Client: The target is the flagellar transcriptional regulator FlhC: MRSNIFKPLPFLPVNHHLNRWAFGYYLVKRGFSNAIVQEETSFSYKQVRKVRSDLGVNERRGNCYGQDIMSSSDWIMYSMGVHVYCELCEKMTHIEAVVEAYDWLTRKTIAKSYDISGFYAACREISSGEAIFIECRHCYVEVFLGPGLRDKLVSRRCPACGHGDWEHPVSSRRIGHLASAKQVQQALF

The starting minibinder is: MKDVKKMSDEEILELLREAFLDFDGDFESIKKLYKALRNHPSEEVRKAAKRLYNFIKYLETEEKKK

Backbone model:
């Protein structure tokens, strides 16, 4: 068992309204922001607030952006988590892949301050093509590069090896263990 | 360890992908795999092996710092 994926109530159809509520409670308990819970469940703000009241769980502040993982001391680890997310999307839904990849991360790291909602944002930005992976020319590790942040790359060193030589991204269908055809199509839209 | 000398480039690349996804903390297994592949005739295979090795080496180093 690799993660705590949401399991629908066993005696109800998957699309039953009680399963939608159960999913909402699950997402709030996992630490997702209101915006993400609403998008994934179609809940109103009042419904999300009810769920938080029932669980005694407050929302973390502010919007979360994938580029925030680039500011973390764990930039390389979260980049690898986004790679896992991309592989898992071949087998499961977007939200399931986010949860599985985040749990993969927490098993591998002394995991930190960056929350699951920021990781979700990075996964979505890669999936939509707004963000890309960029390869270090020295060690070939591929890290997350947020939307419109190419200029900031000039001043940054590879988090794995410390060199500042980055490969010009030719295509997200590049080799390695990731960068699926779906990501390239989404990036080009 | 599988005999990588008998495998096609595509089979080796898939092996490396599986090693990444299924990594369970066995750094020595990854190091052995890298040693077997670091002089492989295909540049694509050498890069993929080095990429995996450098990621895992980073994890090993970070665990020892804390």
């Amino acid at each position: 068992m690799r993660s705590n994926i949401f399991k629908p109530l066993p005696f109800l159809p998957v699309n039953h309204h009680l399963n939608r509520w159960a999913f909402g409670y699950y997402l709030v308990k996992r630490g997702f922001s209101n915006a993400i819970v609403q998008e994934e469940t179609s809940f109103s703000y009042k419904q999300v607030r009810k769920v938080r009241s029932d669980l005694g769980v407050n929302e973390r502040r502010g919007n979360c952006y994938g580029q925030d993982i680039m500011s973390s001391s764990d930039w390389i680890m979260y980049s690898m988590g986004v790679h896992v997310y991309c592989e898992l999307c071949e087998k499961m839904t977007h939200i399931e892949a986010v949860v599985e990849a985040y749990d993969w991360l927490t098993r591998k790291t002394i995991a930190k301050s960056y929350d699951i909602s920021g990781f979700y944002a990075a996964c979505r930005e890669i999936s939509s093509g707004e963000a890309i992976f960029i390869e270090c020319r020295h060690c070939y590790v591929e890290v997350f590069l947020g939307p419109g942040l190419r200029d900031k790359l000039v001043s940054r060193r590879c988090p794995a090896c410390g060199h500042g030589d980055w490969e010009h991204p030719v295509s997200s269908r590049r080799i390695g263990h990731l960068a699926s055809a779906k990501q390239v199509q989404q990036a080009l839209f | 360890m599988k005999d990588v000398k008998k495998m096609s480039d595509e089979e080796i690349l898939e092996l490396l992908r599986e090693a990444f996804l299924d990594f369970d903390g066995d750094f020595e297994s990854i190091k052995k795999l890298y040693k077997a592949l670091r002089n492989h005739p295909s540049e694509e295979v050498r890069k993929a092996a080095k990429r995996l090795y450098n990621f895992i080496k980073y994890l090993e180093t970070e665990e020892k710092k804390k």

Consultant: Every structure and outcome here comes from computational prediction, not from an assay.

Client: The first variant is K to E at position 47, in helix 3, where the lysine forms a salt bridge with target E135 and rests against target Y140. Is it predicted to bind better?

Consultant: No, far worse. No reliable pose emerges, probably because attraction to target E135 becomes repulsion. The starting design remains the current lead.

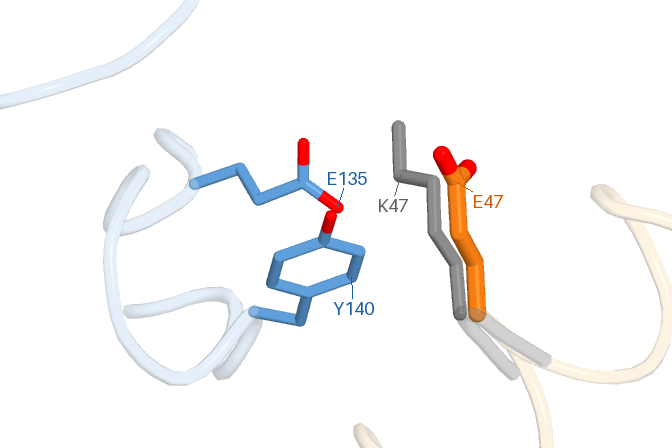
K to E at position 47 near target E135 and Y140, with the old side chain gray, the new one orange and target residues blue. Dashes in these pictures mark polar contacts in a single prediction; the text follows the consensus of the predictions, so the two can differ.

Client: Next come F to D at position 20, in helix 1, and R to A at position 51, in helix 3. F20 touches target H83, V84 and W104; R51 pairs with target E135 and E142 and hydrogen-bonds to Y140's backbone. Is modelled complex formation favoured or disfavoured?

Consultant: Disfavoured, with no dependable pose. Losing aromatic packing, salt bridges or both could be responsible.

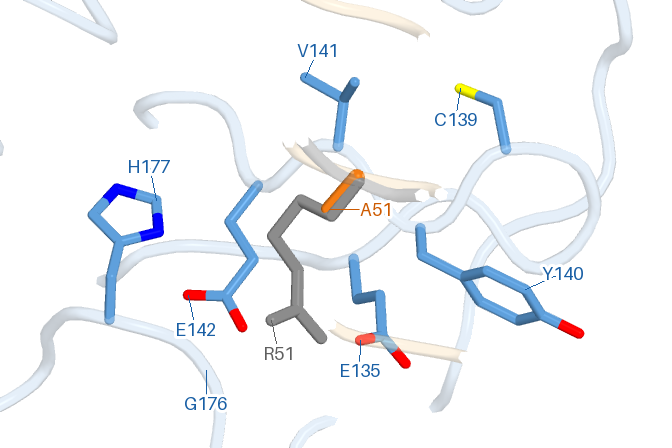
R to A at position 51, overlaid on the earlier pose, near target E135, Y140 and E142.

Client: Take K to F at position 47 and K to L at position 50. Both lysines lie against target Y140. Is predicted binding worse than the current lead's?

Consultant: Yes, worse. Both replacements still touch target Y140, and a shifted pose brings binder Y58 against target S73. Hydrophobic contact apparently cannot replace the bridge to target E135, though either edit could contribute.

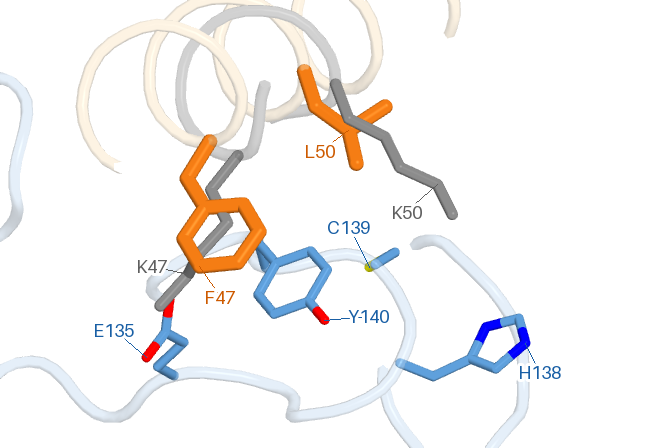
K to F at position 47 and K to L at position 50, near target E135 and Y140.

Client: Classify F to Y at position 20 with L to E at position 21 as affinity-enhancing, affinity-reducing or neutral. Both original residues touch target V84, and L21 also meets target E87.

Consultant: Strongly affinity-reducing in the prediction, with the binder's placement uncertain. Glutamate may suit neither the target's nonpolar V84 nor its acidic E87, but the tyrosine's effect cannot be separated.

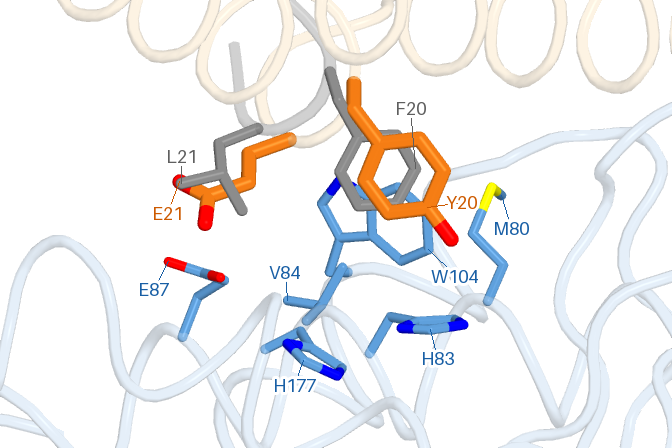
F to Y at position 20 and L to E at position 21, near target V84, E87 and W104.

Client: Does K to M at position 47, replacing target E135's partner, leave binding unchanged?

Consultant: No, predicted binding goes down, and no clear pose forms. Methionine is similarly long but uncharged, suggesting that the positive charge matters.

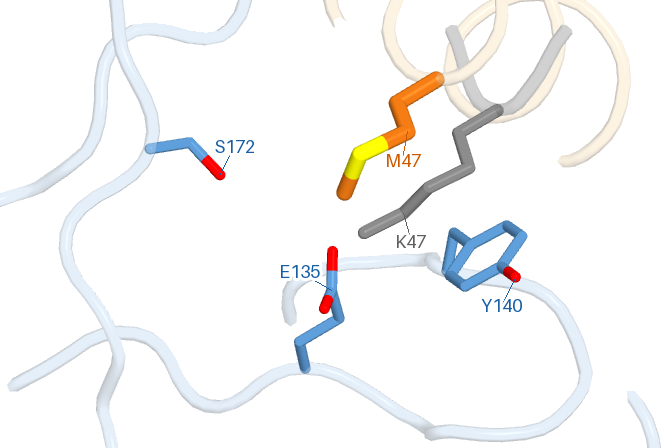
K to M at position 47, near target E135 and Y140.

Client: In helix 3, binder F55 sits against target I76 and M80. What is the predicted consequence of F to Y at position 55?

Consultant: Improvement. The pose shifts, and tyrosine keeps those contacts, adds target V141, and hydrogen-bonds to target H83 and E142's backbone. Its hydroxyl probably satisfies polar groups bordering the hydrophobic patch. This becomes the current lead.

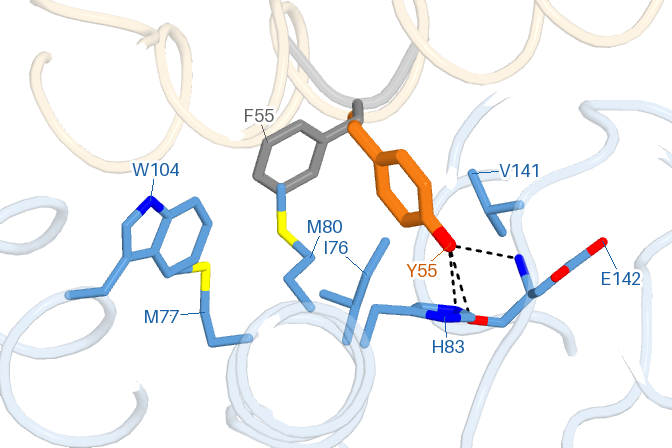
F to Y at position 55, near target I76, M80, H83 and E142.

Client: Does the binder bind better with E to N at position 63 and K to Q at position 66? E63, in helix 3, grazes target K108; terminal K66 has no lasting contact.

Consultant: Yes, it is predicted to. N63 hydrogen-bonds to the backbone of target K108 and I110, while Q66 brushes target I110 and K112. Binder Y58 gains target A160, binder L59 trades target M80 for K108, and binder E62 nears the like-charged target D74. The hydrogen bonds may explain the gain, though neither edit is isolated. Both enter the current lead.

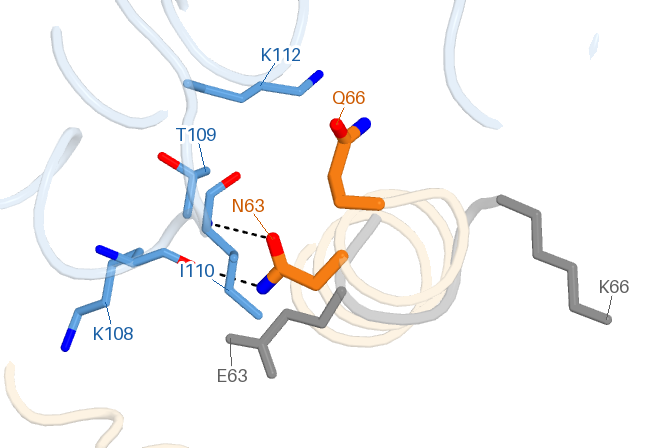
E to N at position 63 and K to Q at position 66, near target K108, I110 and K112.

Client: Binder Y58, in helix 3, covers target I76, M77 and A160. Is complex formation favoured or disfavoured by Y to D at position 58?

Consultant: Heavily disfavoured in the model, leaving no trustworthy pose. A short, charged side chain is probably a poor substitute for a ring on this nonpolar surface.

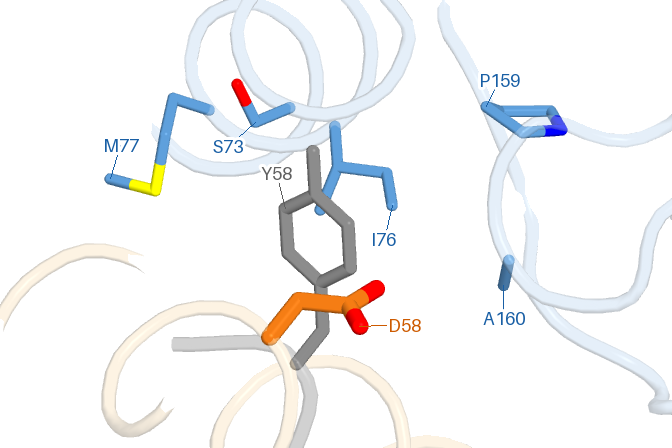
Y to D at position 58, near target I76, M77 and A160.

Client: Consider F to T at position 20 and D to E at position 22. F20 now contacts target M80 and W104; D22 skims target K108. Is this variant worse than the current lead?

Consultant: Yes, predicted binding is far worse. The pose moves, T20 only grazes target V84 and W104, and E22 finds no stable partner. Lost aromatic bulk is a plausible cause, although the edits come together.

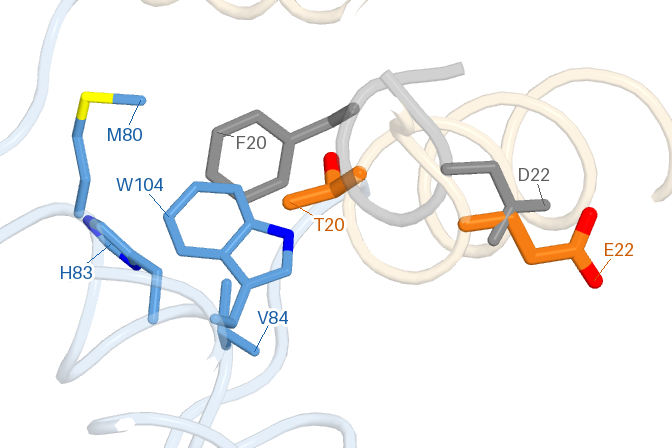
F to T at position 20 and D to E at position 22, near target M80, V84 and W104.

Client: How would you classify R to Y at position 51 with L to H at position 59? R51 bridges target E135 and E142; L59, also in helix 3, touches target M77 and K108.

Consultant: As sharply reducing predicted affinity. Without a reliable pose, I can only suspect the lost charge, the more polar residue at 59, or both.

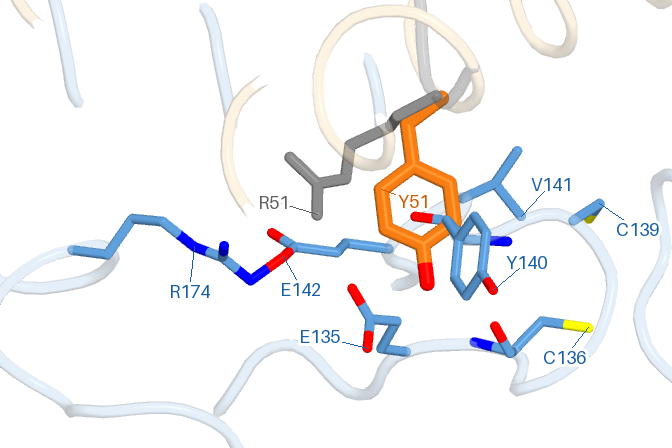
R to Y at position 51, overlaid on the earlier pose, near target E135, Y140 and E142.

Client: Binder D24 lies in a loop without consistent target contact. Does D to W at position 24 leave binding unchanged?

Consultant: Yes, computed binding is about the same. W24 leans on target K108 and binder F20 regains target H83, but these contacts bring no evident benefit. The edit is not kept.

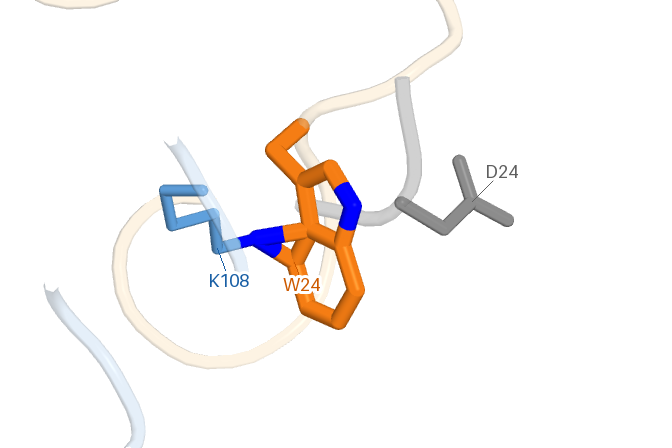
D to W at position 24, near target K108.

Client: Give me a verdict on F to K at position 23 with E to L at position 62. Loop residue F23 hydrogen-bonds through its backbone to target K108; E62 pairs with target K112, near D74.

Consultant: Decline, as modelled. K23 forms a salt bridge with target E100 and touches W104 and R107, while L62 meets target M77 and A111. However, the bridge to target K112 disappears, binder Y58 loses target A160, and binder R17 approaches the like-charged target K91. These costs may outweigh the gains.

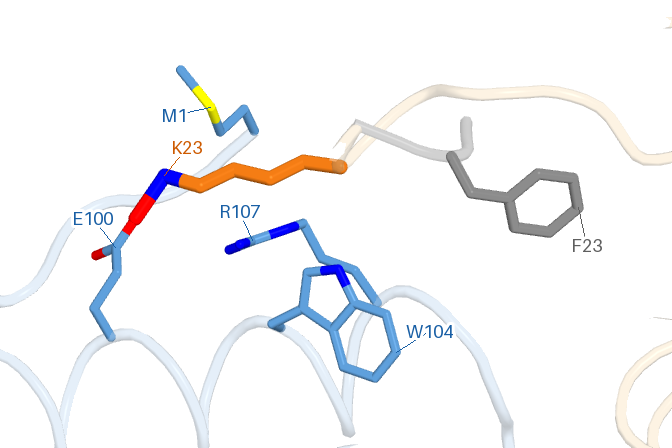
F to K at position 23, with the old binder overlaid on the new pose, near target E100, W104 and R107.

Client: Is binding better with R to I at position 51 alone, replacing the partner of target E135, Y140 and E142?

Consultant: No, it is expected to be far worse, and no convincing pose appears. Every replacement tried here removes arginine's charge and reach, which the target's two glutamates probably require.

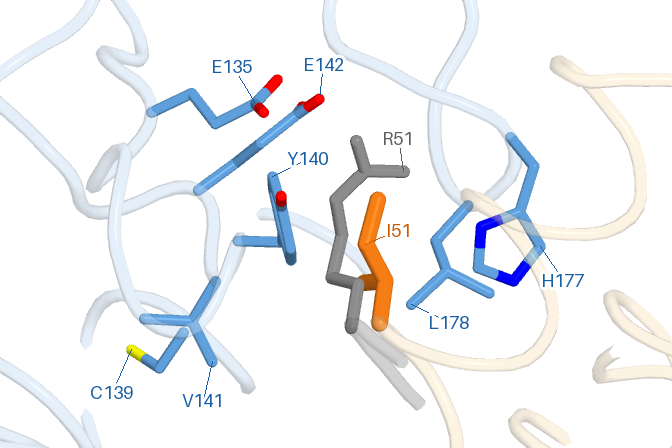
R to I at position 51, near target E135, Y140 and E142.

Client: Is complex formation favoured or disfavoured by L to D at position 59 with E to Q at position 62? L59 contacts target M77 and K108, and E62 bridges to target K112.

Consultant: Strongly disfavoured, by prediction. D59 retains only target M77, and Q62 scarcely reaches target D74 and K112, although binder Y58 gains a hydrogen bond to target S73's backbone. Charge beside methionine and the lost bridge may both hurt.

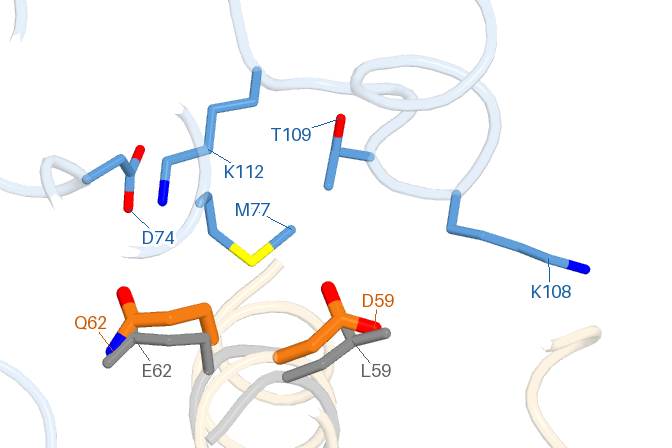
L to D at position 59 and E to Q at position 62, near target D74, M77, K108 and K112.

Client: Take F to Y at position 23 and L to I at position 59. Both original residues contact target K108, and L59 also meets target M77. Is predicted binding worse than the current lead's?

Consultant: No, it's better. Y23 keeps the backbone hydrogen bond, I59 keeps leucine's contacts, and binder I59 and Y58 both gain target M80. Closer hydrophobic packing may be why, though neither edit can take sole credit. Both are kept.

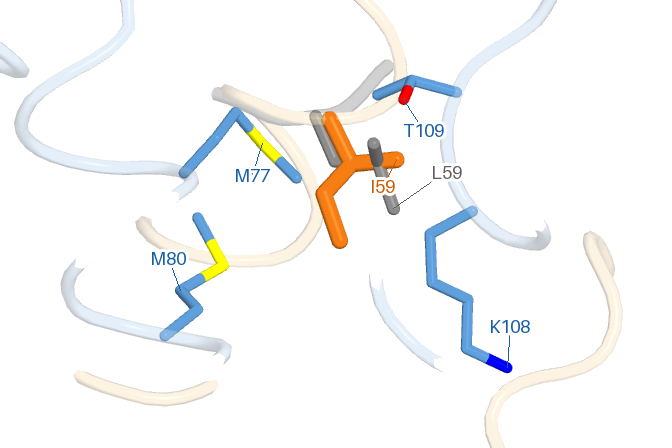
L to I at position 59, near target M77, M80 and K108.

Client: Which design is best overall?

Consultant: That last variant, predicted to bind far better than the start. It carries Y23, Y55, I59, N63 and Q66: MKDVKKMSDEEILELLREAFLDYDGDFESIKKLYKALRNHPSEEVRKAAKRLYNYIKYIETENKKQ

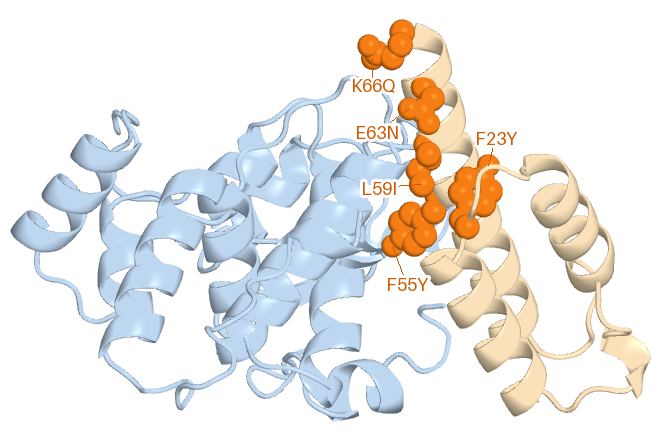
The final complex, with the target pale blue, the binder pale orange and side chains that differ from the start as orange spheres.

Client: What does this target want from a binder?

Consultant: The predictions favour positive charges at binder positions 47 and 51, facing the target's acidic E135 and E142. They favour aromatic rings at 20 and 58 and aliphatic side chains at 21 and 59, covering target I76, M77, M80, V84 and W104. Tyrosine at 55 combines packing with hydrogen bonds, asparagine at 63 reaches the target's backbone, and glutamate at 62 pairs with target K112.

The evidence is cleanest at 47, 51, 55 and 58, where edits appear singly. Avoid removing the salt bridges, shrinking the rings or placing acids against the hydrophobic patch, and do not assume that an extra contact improves predicted binding.